# Fitting a helical minibinder to a thioredoxin domain

A surface built from tryptophan, prolines and loop backbone poses a mixed chemical problem: a partner must cover nonpolar rings while satisfying peptide groups that would otherwise hydrogen-bond to water. Here that surface belonged to a bacterial thioredoxin domain-containing protein, and the partner was a 90-residue minibinder. All structures and binding outcomes were computed predictions, untested by experiment.

Target sequence: MACKQSESDTRGGFSPPIGKHMQMVQFELTSLTDNVVLDSKKLEGQVLLVTFFATWCPPCIQEIPTLIALQDFYKEKAFSVVAFSVDEGDPAALYKLIEKYGINYPVLLADLEIARGFGGVSGIPVTFLVNRKGEIVKKYLGYVEHDVLEEEIKQMIPAG

Starting binder: EEEEEEEEELEEEIEELLKEILKKIKSYAKKFGKKEIDSPSFYSYYNYFKDNPSKLPPDEKKEEIDSLKKFLRWFDRMVKEEEEEEEEEQ

Structure prediction before any mutation:
């Protein structure tokens, strides 16, 4: 029963009011996954699964296998995971995490401007879906199951 | 016997840290009038530790304690930054 109630809190997500969606903040940040600068303009036209996490956040870590699977499954589609870490200081723990799990998606260090650009981040994990127009269309507070995310992404990506 | 006592102490510390986290979240929500900020995110975090402490080996419980302490420091910093932002807007 508790799992079913969390469904409305985590599976359904939150949508902005009809007819108005917030634009994703623009950024230019180095991805720790490959040490290459990622310019958000290069993400235009893609569906984005944006998540905020930390190495010290176990429910965030639980999501990693799902994120890897989604990135791999949709690698030939207009889709990418983008992960923002709220970790502070030396990124050594982030590099260890990336290596340990074989993370295959961009991992970026969030700053205050990034967090504010998503409407504020005062808890983790939190996940946003960004459509191909760059609009934030869904927000999930807390852990989100694979099937919930995959179903939404599938609806946002053109057939074929 | 000695291992069992250490494990019980670690579980008690986890429980106390979780209670402290809950208290801070409630205080933040009351102070800033924010009813729903991070409740589902916190409950994901809280439920993980609440459901798992007796099943983890002692070394992993020590790591969980470290993680809870990092969360508390992050939360305190987030609240402080919110307080400074409110003061500037006044």
């Amino acid at each position: 029963m508790a799992c079913k109630q969390s469904e409305s809190d985590t599976r359904g997500g939150f949508s902005p009011p009809i007819g108005k969606h917030m634009q994703m903040v623009q950024f230019e940040l180095t991805s720790l996954t490959d040490n290459v600068v990622l310019d958000s303009k290069k993400l235009e036209g893609q569906v984005l699964l944006v998540t905020f996490f930390a190495t010290w956040c176990p429910p965030c870590i639980q999501e990693i296998p799902t994120l890897i699977a989604l990135q791999d499954f949709y690698k030939e589609k207009a889709f990418s995971v983008v992960a923002f870490s709220v970790d502070e200081g030396d990124p050594a723990a982030l590099y260890k995490l990336i290596e340990k799990y074989g993370i295959n998606y961009p991992v970026l260090l969030a700053d205050l401007e990034i967090a504010r650009g998503f409407g504020g981040v005062s808890g983790i994990p939190v996940t946003f879906l960004v459509n191909r127009k760059g609009e934030i269309v869904k927000k999930y507070l807390g852990y989100v199951e694979h099937d919930v995310l995959e179903e939404e992404i599938k609806q946002m990506i053109p057939a074929g | 016997e000695e291992e069992e006592e250490e494990e019980e102490e670690l579980e008690e510390e986890i429980e106390e840290l979780l209670k402290e986290i809950l208290k801070k979240i409630k205080s933040y929500a009351k102070k800033f009038g924010k009813k729903e900020i991070d409740s589902p995110s916190f409950y994901s975090y809280y439920n993980y530790f609440k459901d798992n402490p007796s099943k983890l080996p002692p070394d992993e419980k020590k790591e969980e304690i470290d993680s809870l302490k990092k969360f508390l420091r992050w939360f305190d910093r987030m609240v402080k930054e919110e307080e400074e932002e409110e003061e500037e807007e006044q």

Initially, the binder's second helix lay across target P58, P59 and the S122–P125 loop, while its third helix gathered around target W56. Each design was made from, and compared with, the best one so far, called the baseline.

## F42N and L68I

The first design paired F42N in helix 2 with L68I in helix 3. Neither original residue had steady contact with the target. Predicted affinity rose, and both mutations entered the baseline. Binder N42 hydrogen-bonded to the backbone of target S122, while I68 made no steady contact. An amide suits exposed backbone, making N42 the likelier contributor, although the mutations were not separated.

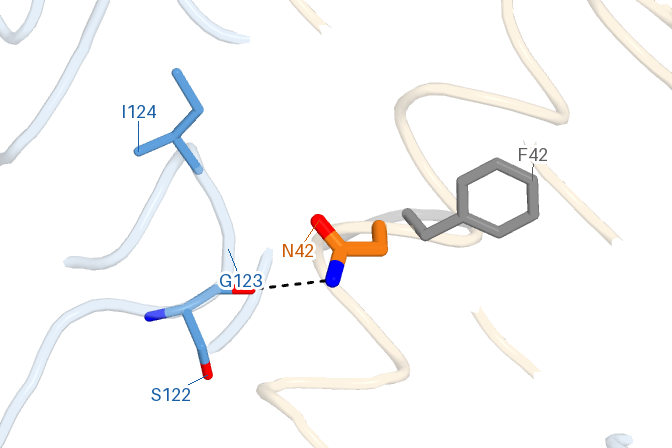
F42N beside target S122, G123 and I124, with the old side chain gray, the new one orange and target residues blue. Throughout, dashed lines are the polar contacts of just the one model drawn; the text follows the consensus of the predictions, so the two can differ.

## K70R

K70R replaced a lysine that rested against target W56. The design ranked worse and was set aside. The arginine could not be placed reliably, so the cause was unclear, but retaining positive charge was evidently not enough.

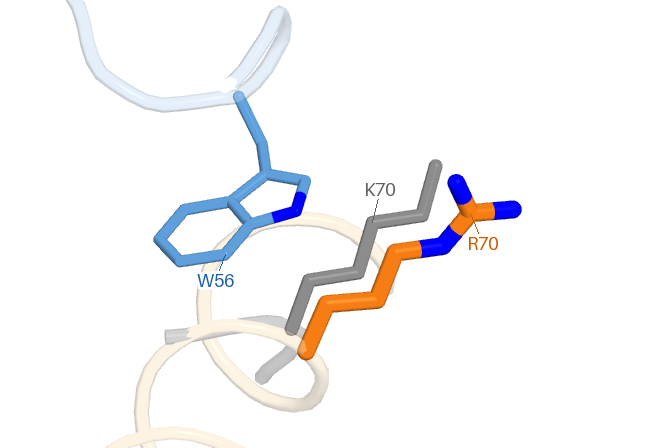
K70R beside target W56.

## F49M

In helix 2, F49M exchanged a ring touching target P58 for a flexible thioether. Predicted affinity held about level, and F49 stayed. Methionine reached the same proline, suggesting that nonpolar contact mattered more here than aromaticity.

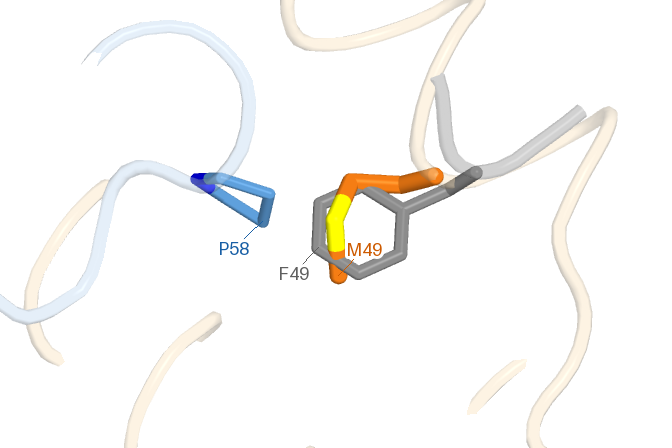
F49M beside target P58.

## W74K

W74K removed a helix 3 tryptophan that spanned target W56, V86 and V121 through I124. The modelled interface deteriorated sharply, and the mutation was dropped. No dependable pose emerged for lysine. A slender, charged side chain was probably a poor substitute for a broad ring over this largely nonpolar patch.

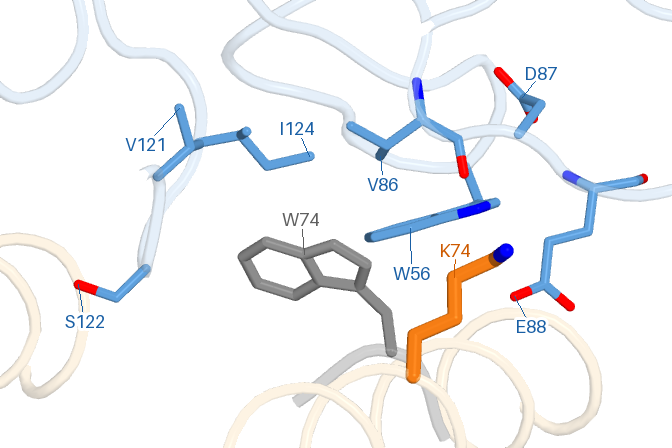
W74K laid onto the earlier design's pose, with target residues including W56, V86, V121 and I124.

## D38H

D38H altered a helix 2 aspartate that hydrogen-bonded to the backbone of target S122 and G123, touched L141 and formed a salt bridge with K139. The ranking scarcely moved, leaving the baseline unchanged. Histidine touched target S122 and hydrogen-bonded to K139, while binder R77 lost its packing against target E88. The new hydrogen bond may have offset some of the losses.

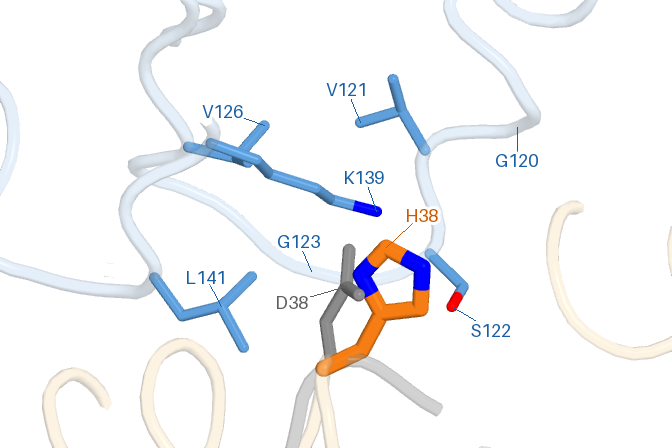
D38H among target residues including S122, G123, K139 and L141.

## W74M

W74M put an uncharged chain in place of the indole covering target W56, V86 and V121 through I124. Predicted affinity fell, so tryptophan was retained. Methionine's placement was uncertain. Together with the lysine result, this suggested that the patch called for the ring's size and shape as well as its hydrophobicity.

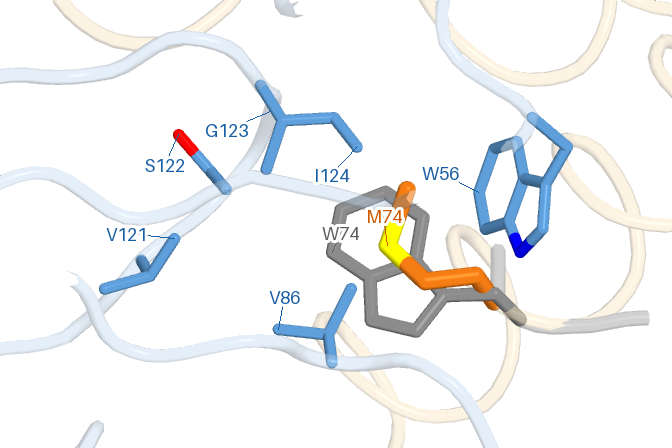
W74M with target W56, V86 and V121 through I124.

## S44V

S44V changed a helix 2 serine that only grazed target P59 and Y143. This design came out far behind in the prediction and was discarded. Valine had no reliable modelled position. Its branching next to the backbone may have crowded the interface or strained the helix, and its side chain could offer no hydrogen bond.

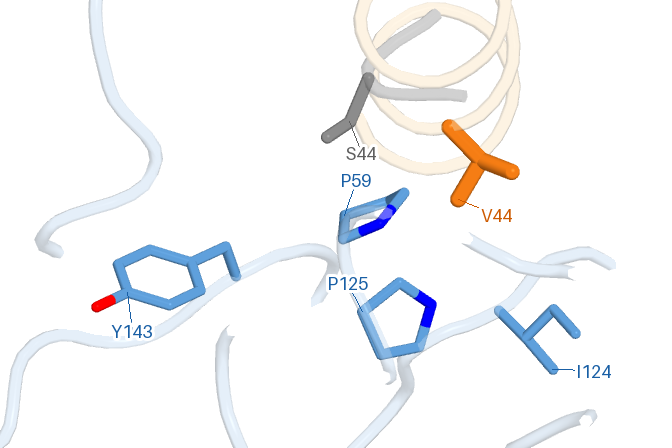
S44V with target P59, I124, P125 and Y143.

## D38E

D38E added a methylene to the acid that engaged target S122, G123, K139 and L141. The design ranked about the same, and aspartate remained. Glutamate kept no steady target contact, implying that the aspartate's interactions brought little net benefit, perhaps because removing water from a carboxylate is costly.

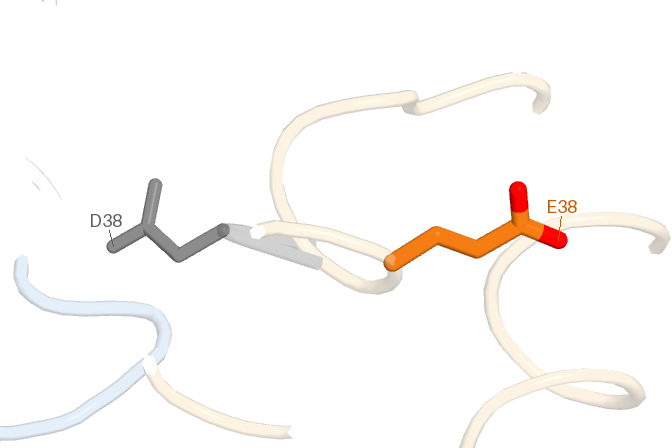
D38E with the old binder laid onto the new pose and no target residue near enough to draw.

## I37E and N42F

I37E and N42F changed two helix 2 residues that met target S122, the isoleucine by packing and the asparagine through a hydrogen bond to its backbone. The modelled interface deteriorated, and neither mutation was kept. Binder E37 had no lasting contact, while F42 lay against target S122 and G123. The result fitted a useful role for the asparagine's bond, but replacing isoleucine could also have been responsible.

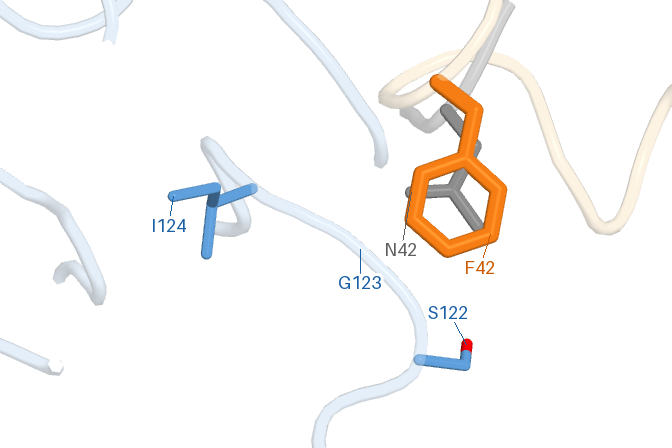
N42F beside target S122, G123 and I124.

## F71M

In helix 3, F71M replaced a phenylalanine lying against target W56. Predicted affinity fell, and the baseline stood. Methionine still touched W56, but binder M78 lost contact with target S122. The rigid ring may have both matched the indole better and helped position the helix.

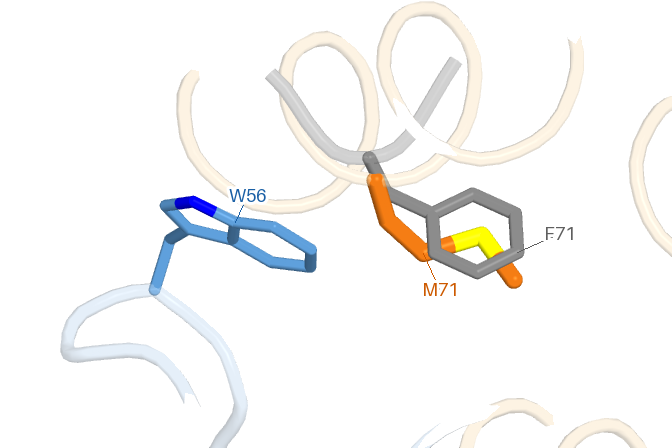
F71M beside target W56.

## Y48F and R77N

Y48F removed the hydroxyl from a tyrosine touching target P58, P59 and Q62, while R77N replaced an arginine salt-bridged to target E88. The prediction was essentially unchanged, and the pair was not adopted. Binder F48 kept the proline contacts but lost target Q62, and binder N77 merely brushed E88. Both hydroxyl and salt bridge seemed dispensable, unless opposing effects cancelled.

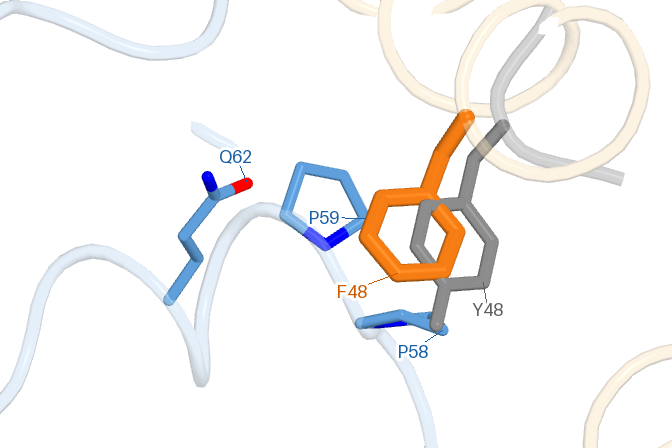
Y48F with target P58, P59 and Q62.

## S67V

S67V introduced a branched, nonpolar residue where a helix 3 serine adjoined target W56. It ranked worse, so serine stayed. The model left valine's position unresolved. A small polar group may have fitted better so close to the tryptophan and its backbone.

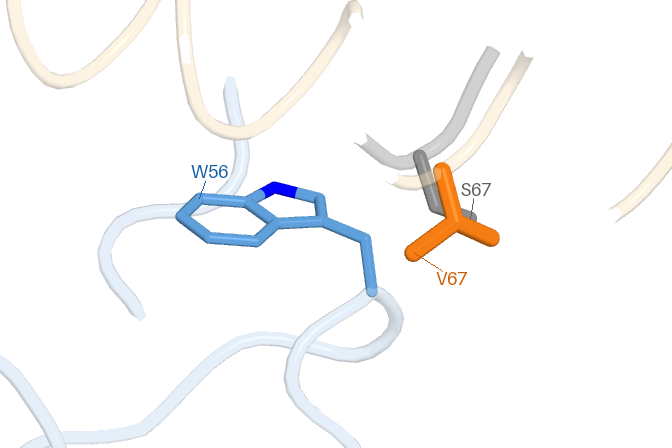
S67V beside target W56.

## K70Y and E85N

K70Y replaced the lysine on target W56, and E85N replaced a glutamate farther along helix 3 that skimmed target R116. The pair came out behind in the prediction and was abandoned. Binder Y70 still contacted W56, while binder N85 packed against R116 and hydrogen-bonded to it. These contacts did not explain the decline, which could not be assigned to either mutation.

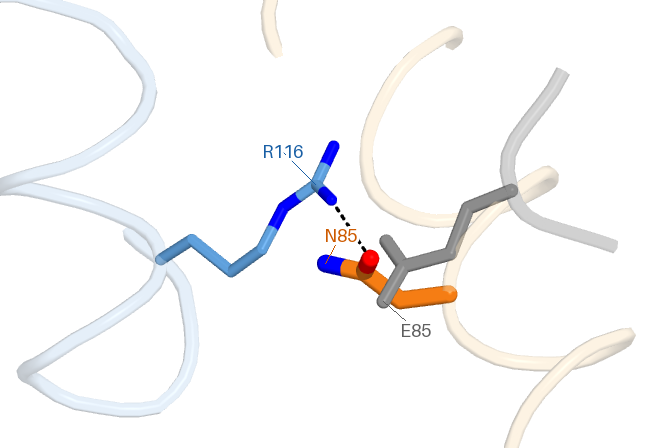
E85N beside target R116.

## S44Q

S44Q substituted a longer polar side chain for the serine that lightly touched target P59 and Y143. The modelled interface improved, and this design became the baseline. Glutamine packed against target P59, G142 and Y143 and hydrogen-bonded to the Y143 backbone. Unlike valine, it is unbranched near the backbone and favorable in helices, which probably let it fill the space and deliver an amide to the loop.

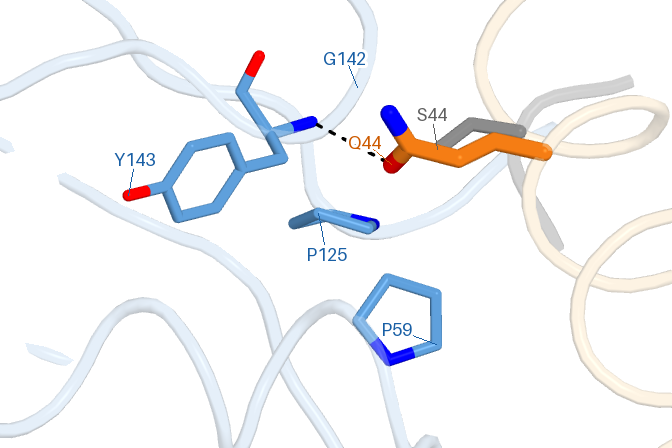
S44Q with target P59, P125, G142 and Y143.

## P40Y

P40Y replaced a proline early in helix 2 that touched target L141. Predicted affinity rose substantially, and the mutation was carried forward. Tyrosine retained that contact and reached target G13, F14 and G142, while binder I37 also gained contact with F14. The ring likely covered surface beyond proline's reach, with the glycines allowing a close approach. Removing proline may also have relaxed the helix.

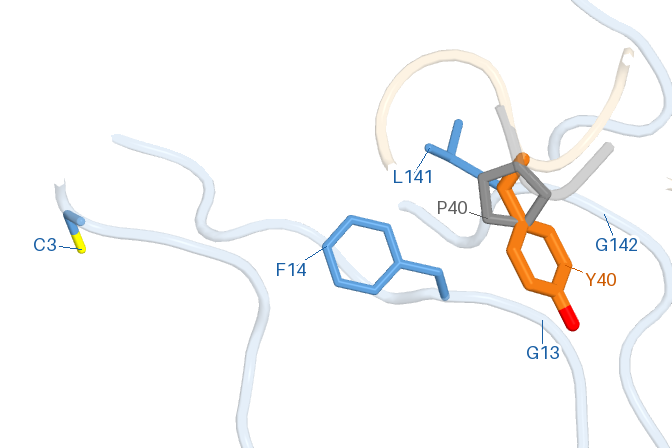
P40Y with target C3, G13, F14, L141 and G142.

## K35R

K35R exchanged one basic residue for another at a binder loop position with no steady target contact. The design ranked level with the baseline, which was retained. Arginine likewise found no consistent partner, as expected for a position outside the interface.

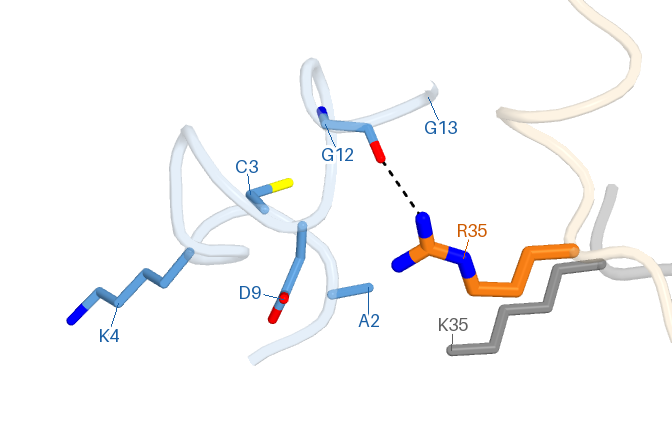
K35R with target residues including C3, K4, D9 and G13.

## The resulting binder and the site's preferences

The best design combined P40Y, F42N, S44Q and L68I. It ranked far better than the start, and its interface was predicted with confidence.

Final binder: EEEEEEEEELEEEIEELLKEILKKIKSYAKKFGKKEIDSYSNYQYYNYFKDNPSKLPPDEKKEEIDSIKKFLRWFDRMVKEEEEEEEEEQ

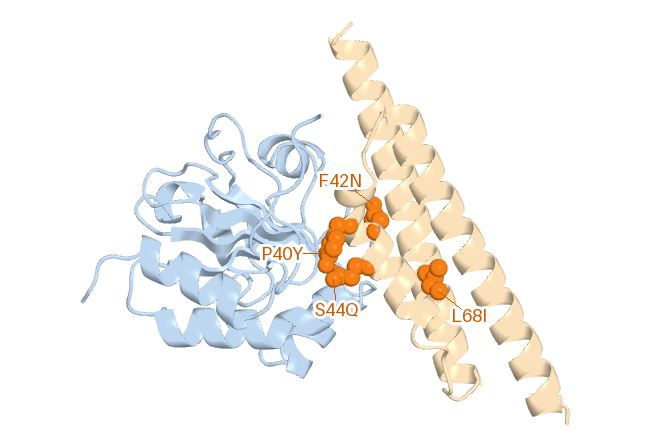
The whole final complex, with the target pale blue, the binder pale orange and side chains differing from the start as orange spheres.

The predictions favored broad aromatic rings on the target's nonpolar patches: binder Y40 against target F14 and L141, binder F71 against target W56, and binder W74 between that tryptophan and the target's S122 loop. Facing loop backbone, they favored amides, namely binder Q44 and, less certainly, N42. Binder S67 and K70 were best retained beside target W56, and in the final model the serine hydrogen-bonded to its backbone. Binder S41 and Y45 also sat in the interface but were never varied.

The models tolerated the substitutions tried at binder positions 35, 38 and 49, and at 48 and 77 together. They disfavored valine at 44 or 67, arginine at 70, and flexible chains replacing the rings at 71 or 74. Overall, the predicted preference was for rigid rings over nonpolar surface, with polar side chains of the right length to meet the target's backbone.